# Substitutions in a nanobody against CutA

The target is the divalent-cation tolerance protein CutA from Actinomycetota: MQVSTATPSKEQAVQLAQSVVKERLAAGAQIIGPVTSVFWHLGEFGTGEEWQLLLKTRAERYPDLEAHLIKHHPWDNPEIAAVPIIAGAEACLRWVSENTQPEA

The starting binder is a nanobody (VHH): QVQLQESGGGLVQPGGSLRLSCAASGFTISTINISWVRQAPGEGREWVSSIVKGTPTTYYADSVKGRFTIARDNVKNTLYLLMDSLKSDDTAVYYCARAYSRPGYASWGQGTQVTVSS

The two are predicted to dock like this:
Amino acid sequence: MQVSTATPSKEQAVQLAQSVVKERLAAGAQIIGPVTSVFWHLGEFGTGEEWQLLLKTRAERYPDLEAHLIKHHPWDNPEIAAVPIIAGAEACLRWVSENTQPEA
Amino acid sequence: QVQLQESGGGLVQPGGSLRLSCAASGFTISTINISWVRQAPGEGREWVSSIVKGTPTTYYADSVKGRFTIARDNVKNTLYLLMDSLKSDDTAVYYCARAYSRPGYASWGQGTQVTVSS
């Protein structure tokens, strides 16, 4: 799975990304930003800057990854979404599987 | 109503220390994610530090890491920013604000002025 979330600063994105990789909840993380975000939020139309995290993990790890992100996210109600990886290079998919094993 | 009120700012020499307070009313401060942000004269707003609800998880901007400490006192329903080794670049109005789910901060108070000058 590729899982996406966002934070309001680069430093928060880096720290959150480090935490999910250190916990073996994601094999790796890429941070993209600043990005312009356009949205409806609490009944208000808004535009702002945020940093997007792209995370690679196994489907079996997603519930634990989601729980960690919710618990440690700088927003109270963060955007967290996943898409399946339907194909990939064998070594890349193996790298994801090997680096998302729970520690004993 | 949810309200946040900042205090504890003042004039301090470089290398000095201050403790800012953010008193919450209308809600329990441990139930929200809350941040310190600052605005220097003629500058945009700069995020300084955040603390995550229900956990000891904290975040710091690189410009303040190692010098500033965010803390939450659940008994007093108050957020603190302990500022050490203050520099002239730290001169700003400091605000505490709730961070909900998108860029932007809710529940802005009047802020508290911190001035670092020799």

The site on CutA centres on a loop running from H73 to E79. It also takes in helical residues, including Q12, Q15 and H72, which face the binder's CDR2, and the strand residues F39, H41 and E50, which face CDR3. Numbering is sequential along each chain and follows no antibody scheme. All structures and outcomes here are computed predictions, untested by experiment.

## Trial 1: N33→R

In CDR1, N33 hydrogen-bonds to the target backbone at H73, P74 and W75, and also contacts D76. Set against the starting design, the N33→R variant is predicted to bind less well. It has no reliable pose, but arginine is plausibly too long for a position so close to the loop.

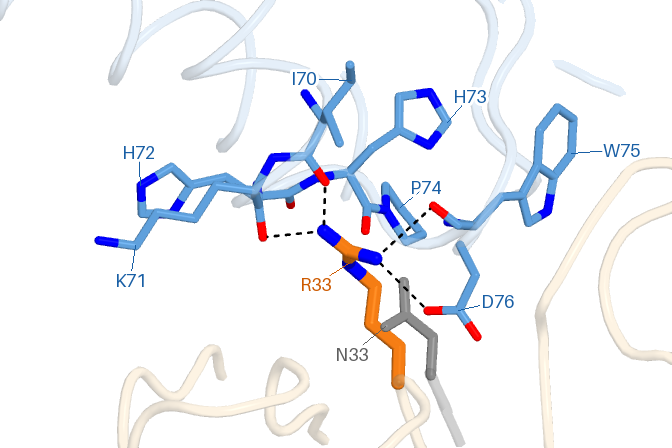
N33→R beside target H73 to D76, with the old side chain gray, the new one orange and target residues blue. Each close-up shows one of several predicted models, with close polar atoms joined by dashes; the text counts only contacts that most of the models share.

## Trial 2: Y59→D

Y59 in CDR2 lies against target Q12, Q15 and P74 and hydrogen-bonds to the H72 backbone. With Y59→D, predicted affinity falls. The new contacts are uncertain, though a short carboxylate seems unlikely to replace either the ring's surface or the hydroxyl's reach.

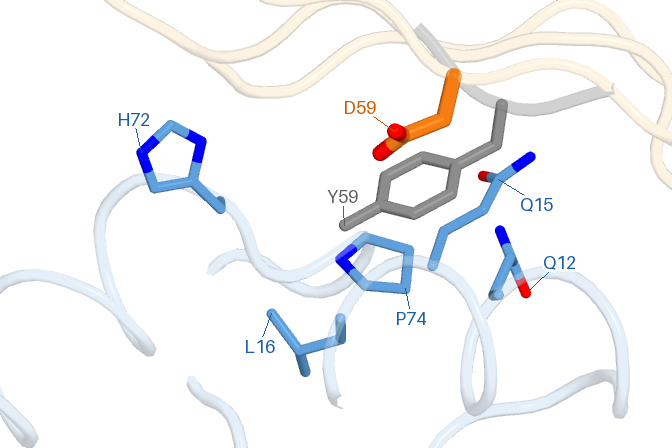
Y59→D with target Q12, Q15, H72 and P74.

## Trial 3: R102→Y and Y105→E

In CDR3, R102 forms salt bridges with target E50 and E79 and rests on F39 and H41, while binder Y105 only grazes target P8. The paired substitutions are modelled as affinity-reducing. No dependable pose emerges. Removing a positive charge and adding a negative one probably suits this acidic patch poorly.

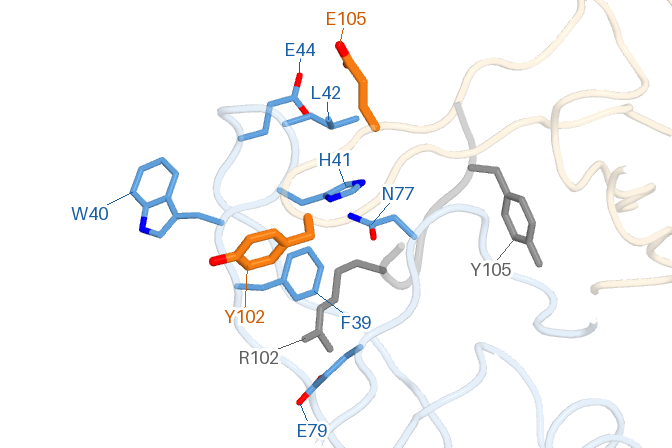
R102→Y and Y105→E, laid onto the earlier pose near target F39, H41 and E79.

## Trial 4: Y100→L

Y100 in CDR3 touches target H41, L42, D76 and N77, pairing backbone to backbone with the last two. The modelled interface with Y100→L is about as good as before, and the tyrosine stays. Leucine gives up the packing but keeps the backbone bonds, which suggests that they matter more than the ring.

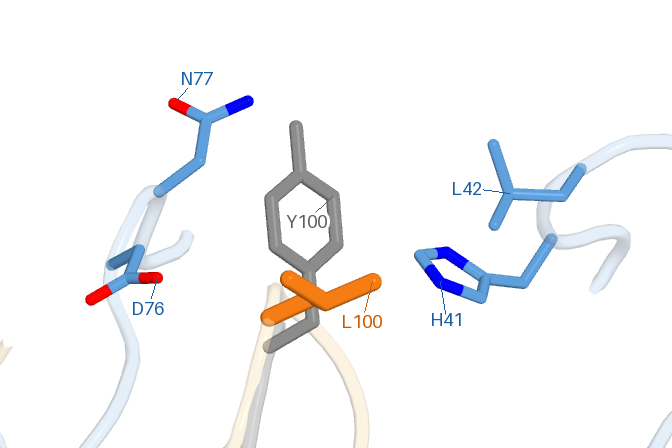
Y100→L with target H41, L42, D76 and N77.

## Trial 5: N33→S

This substitution shortens the CDR1 side chain that bonds to the target backbone from H73 to W75. In predicted binding, the variant outperforms the working design and takes its place. Serine trades those bonds for one to target D76, keeping its own backbone bond there. Binder V52 gains contact with target H73, and binder K53 exchanges its D76 salt bridge for packing. The smaller residue may let the surfaces settle together.

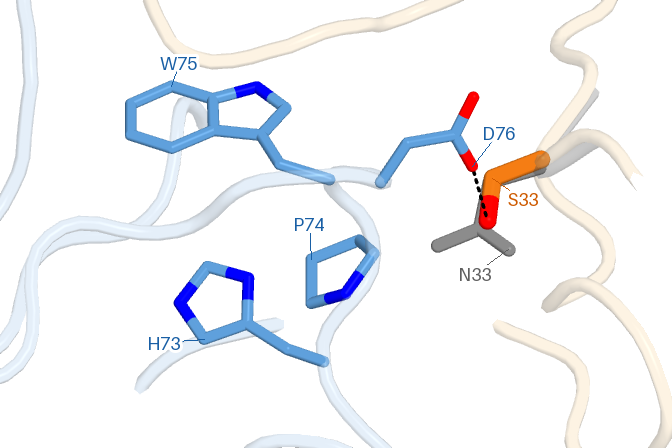
N33→S with target H73, P74, W75 and D76.

## Trial 6: A99→S and P103→A

In CDR3, A99 now only brushes target P74 to D76, while P103 rests on target F39, G48 to E50, and W75. Computed binding after both substitutions is better, and both are carried forward. S99 makes a backbone bond with target D76, A103 touches target H41, and binder R102 shifts its packing from H41 to W75. Removing proline may let CDR3 relax, but the two effects cannot be separated.

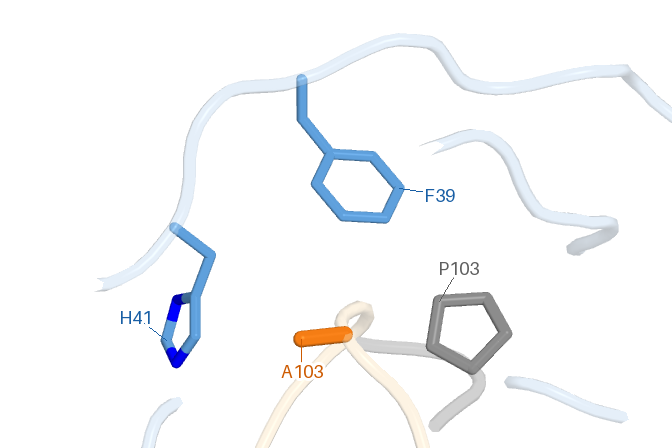
P103→A near target F39 and H41, with the old binder laid onto the new pose.

## Trial 7: Y59→A and R102→K

Binder Y59 spans target Q12, Q15, H72 and P74, and binder R102 bridges target E50 and E79. Compared with the working design, this variant's predicted binding is far inferior. Lysine keeps the salt bridges, whereas alanine reaches only Q12, and binder W47 and S50 lose their hold on that glutamine. This points toward the missing ring, without clearing the lysine.

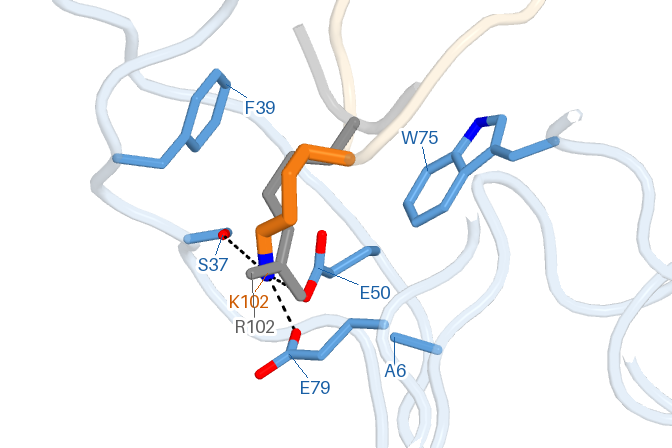
R102→K with target S37, F39, E50, W75 and E79.

## Trial 8: S99→A and A106→S

S99 bonds to target D76 through its backbone, and A106, further along CDR3, has no lasting target contact. With the two substitutions, predicted affinity rises, and this becomes the working design. The restored alanine keeps the backbone bond and S106 stays off the target, so the contacts do not explain the gain.

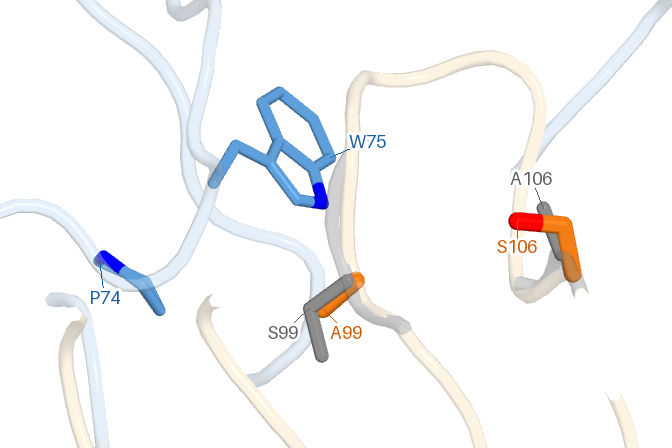
S99→A and A106→S with target P74 and W75.

## Trial 9: S101→T and R102→I

In CDR3, S101 hydrogen-bonds to target H41 and, through its backbone, W75. Its neighbour R102 pairs with target E50 and E79. The combination is predicted to reduce affinity sharply, and its pose is unresolved. Isoleucine cannot form salt bridges, and adjacent β-branched residues may also strain the loop.

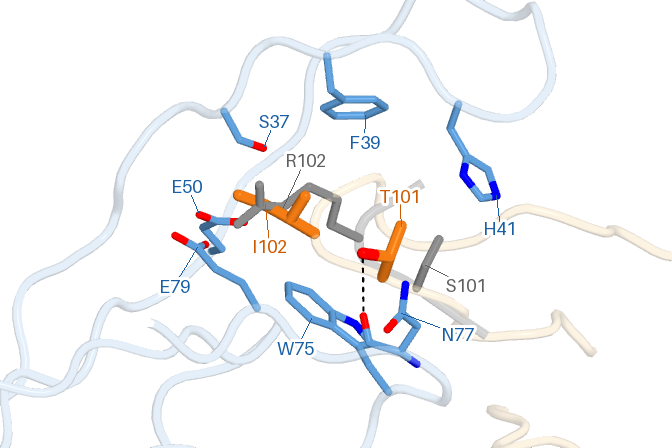
S101→T and R102→I with target F39, H41, E50, W75 and E79.

## Trial 10: G54→N

G54 in CDR2 makes no persistent contact with CutA. The computed interface with G54→N is roughly equal to that of the working design, which keeps its glycine. Asparagine finds no steady partner either, presumably because it faces solvent.

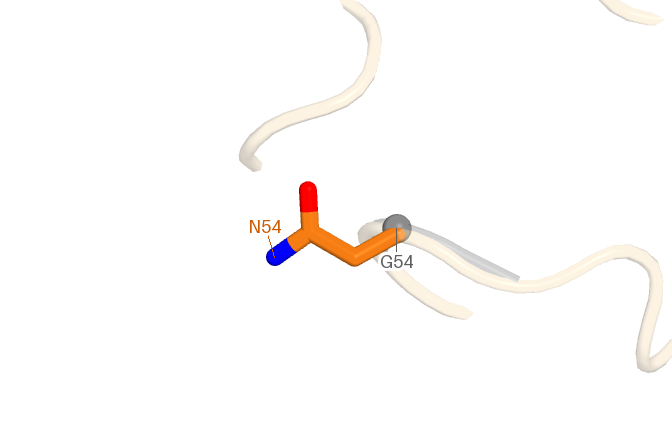
G54→N, with no target residue near enough to draw.

## Trial 11: Y59→H and S101→F

Binder Y59 covers target Q12, Q15 and P74, and binder S101 bonds to target H41 and W75. The variant is expected to underperform the working design by a wide margin. Histidine engages only H72, phenylalanine leans on H41 without the hydrogen bonds, and binder T55 and T57 lose their contacts with target K71 and H72. Both flanks of the interface appear disturbed.

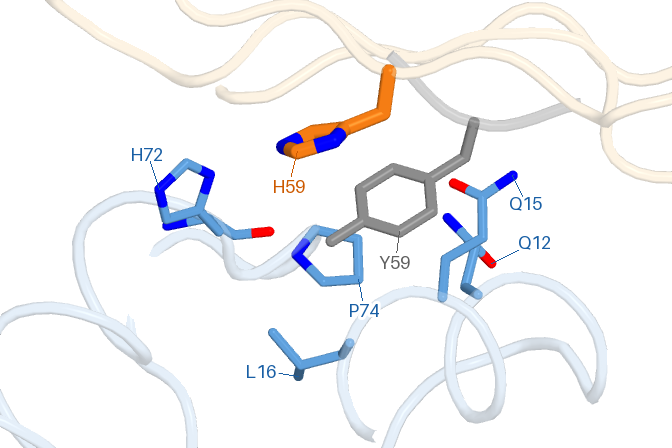
Y59→H with target Q12, Q15, H72 and P74.

## Trial 12: R98→S and Y100→N

In CDR3, R98 forms a salt bridge with target D76, and Y100 lies along target H41, D76 and N77. Modelled binding after these substitutions is far worse. S98 loses contact, while N100 touches target W75 and keeps the backbone bond to D76 but not to N77. Binder S33 and A99 also lose their backbone bonds to D76, suggesting that the network around this aspartate loosens.

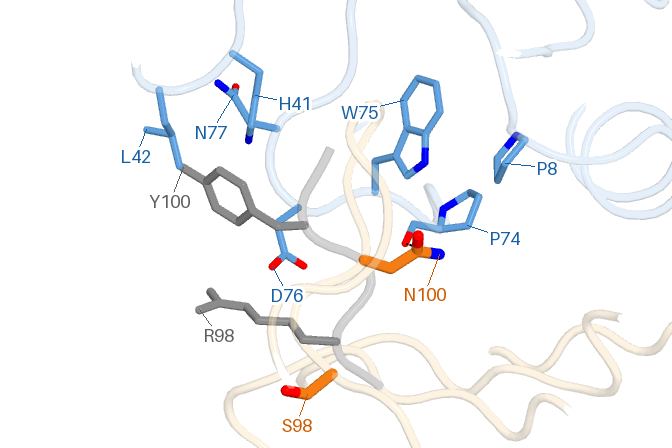
R98→S and Y100→N with target H41, W75, D76 and N77.

## Trial 13: S50→G and Y59→Q

Both CDR2 residues meet target Q12, S50 through a hydrogen bond and Y59 through its ring. Against the working design, predicted binding proves far inferior. The variant cannot be placed reliably, but glycine has no hydroxyl and glutamine no ring, so the grip on the helical flank probably weakens.

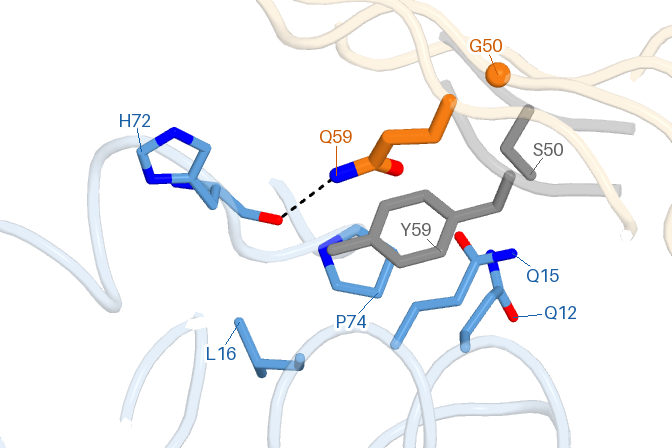
S50→G and Y59→Q with target Q12, Q15, H72 and P74.

## Trial 14: A99→V

Binder A99 pairs its backbone with that of target D76. As a result of A99→V alone, much predicted affinity is lost. Valine presses on target W75, and the backbone bonds from binder S33 to D76 and binder S101 to W75 disappear along with its own. The branched side chain likely wedges the loops apart.

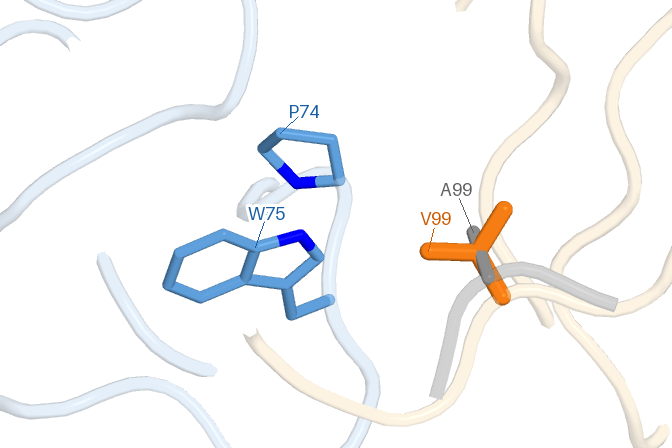
A99→V with target P74 and W75.

## Trial 15: V52→Q and R102→Y

V52 in CDR2 sits against target H72 and H73, while binder R102 lies on target F39 and W75 and pairs with E50 and E79. These substitutions are computed to be strongly affinity-reducing. Without a trustworthy pose, the lost charge and a longer, polar residue at 52 are both plausible causes.

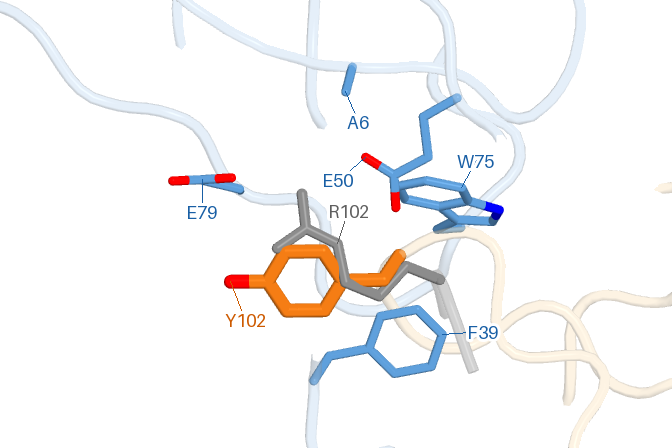
R102→Y with target F39, E50, W75 and E79.

## Trial 16: S33→N and Y59→T

Binder S33 bonds to target D76, and binder Y59 reaches across target Q12, Q15, H72 and P74. The predicted interface with both replaced is far poorer than the working design's. Asparagine regains bonds to the target backbone at H73 and W75, but threonine scarcely reaches Q15. Trials 2 and 5 suggest that both substitutions contribute.

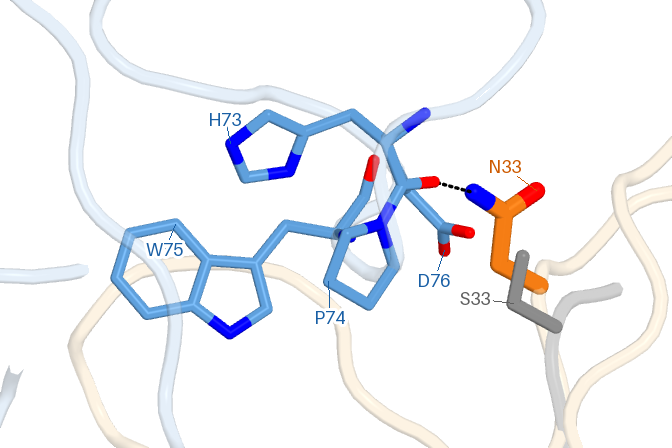
S33→N with target H73, P74, W75 and D76.

## Trial 17: Y59→S and A103→M

Binder Y59 lies on the target's helical flank, and binder A103 touches target H41. In modelled binding, the variant falls far short of the working design. No pose is convincing. Losing the ring again is a likely cause, which leaves methionine's effect unknown.

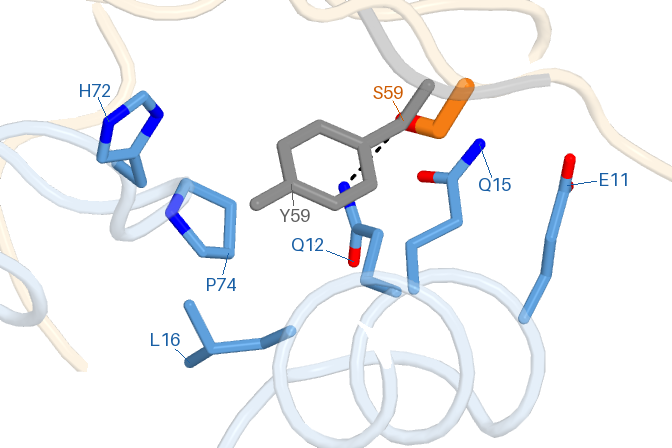
Y59→S with target Q12, Q15, H72 and P74.

## Trial 18: S33→E and Y100→F

Binder S33 hydrogen-bonds to target D76, and binder Y100 rests on target H41, D76 and N77. Binding after these substitutions is predicted to be far worse, with no settled pose. Since position 100 tolerates leucine, suspicion falls on glutamate, which would bring bulk and negative charge next to D76.

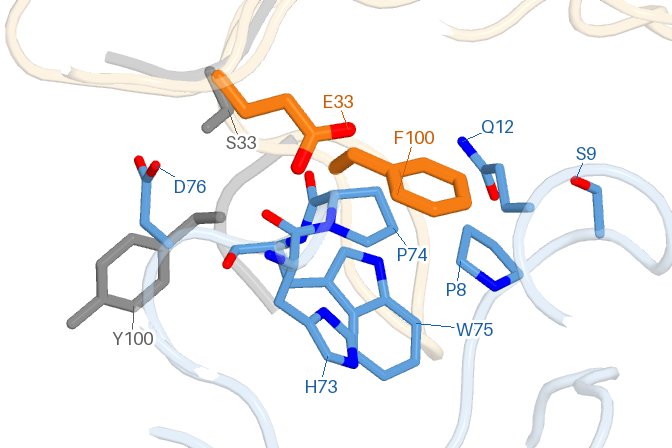
S33→E and Y100→F, laid onto the earlier pose near target H73 to D76.

## The final design

The best design is that of trial 8. It carries N33→S, P103→A and A106→S and is predicted to bind far better than the start, with a confidently modelled interface.

Final sequence: QVQLQESGGGLVQPGGSLRLSCAASGFTISTISISWVRQAPGEGREWVSSIVKGTPTTYYADSVKGRFTIARDNVKNTLYLLMDSLKSDDTAVYYCARAYSRAGYSSWGQGTQVTVSS

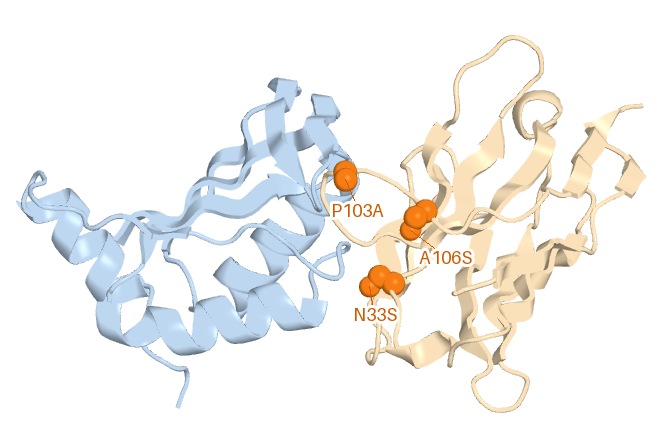
The final complex, with CutA pale blue, the binder pale orange and the side chains that differ from the start as orange spheres.

## What CutA wants from a binder

The predictions favor a close fit to the target loop around W75 and D76. On the binder, that means a small hydrogen-bonding serine at 33, alanine at 99, backbone pairing through 99 and 100, and probably arginine at 98. Long, charged residues at 33 and a branched one at 99 are best avoided.

On the helical flank, they favor tyrosine at binder position 59, supported by W47, S50 and V52. Every variant lacking that tyrosine fares worse. On the strand side, they favor a small polar residue at 101 and arginine at 102 facing target E50 and E79, although neither position is varied alone.

Binder A103 and S106 each arrive in a favorable pair, so their separate worth is uncertain. The clearest room for change is at binder positions 54 and 100, where asparagine and leucine, respectively, leave predicted binding about the same.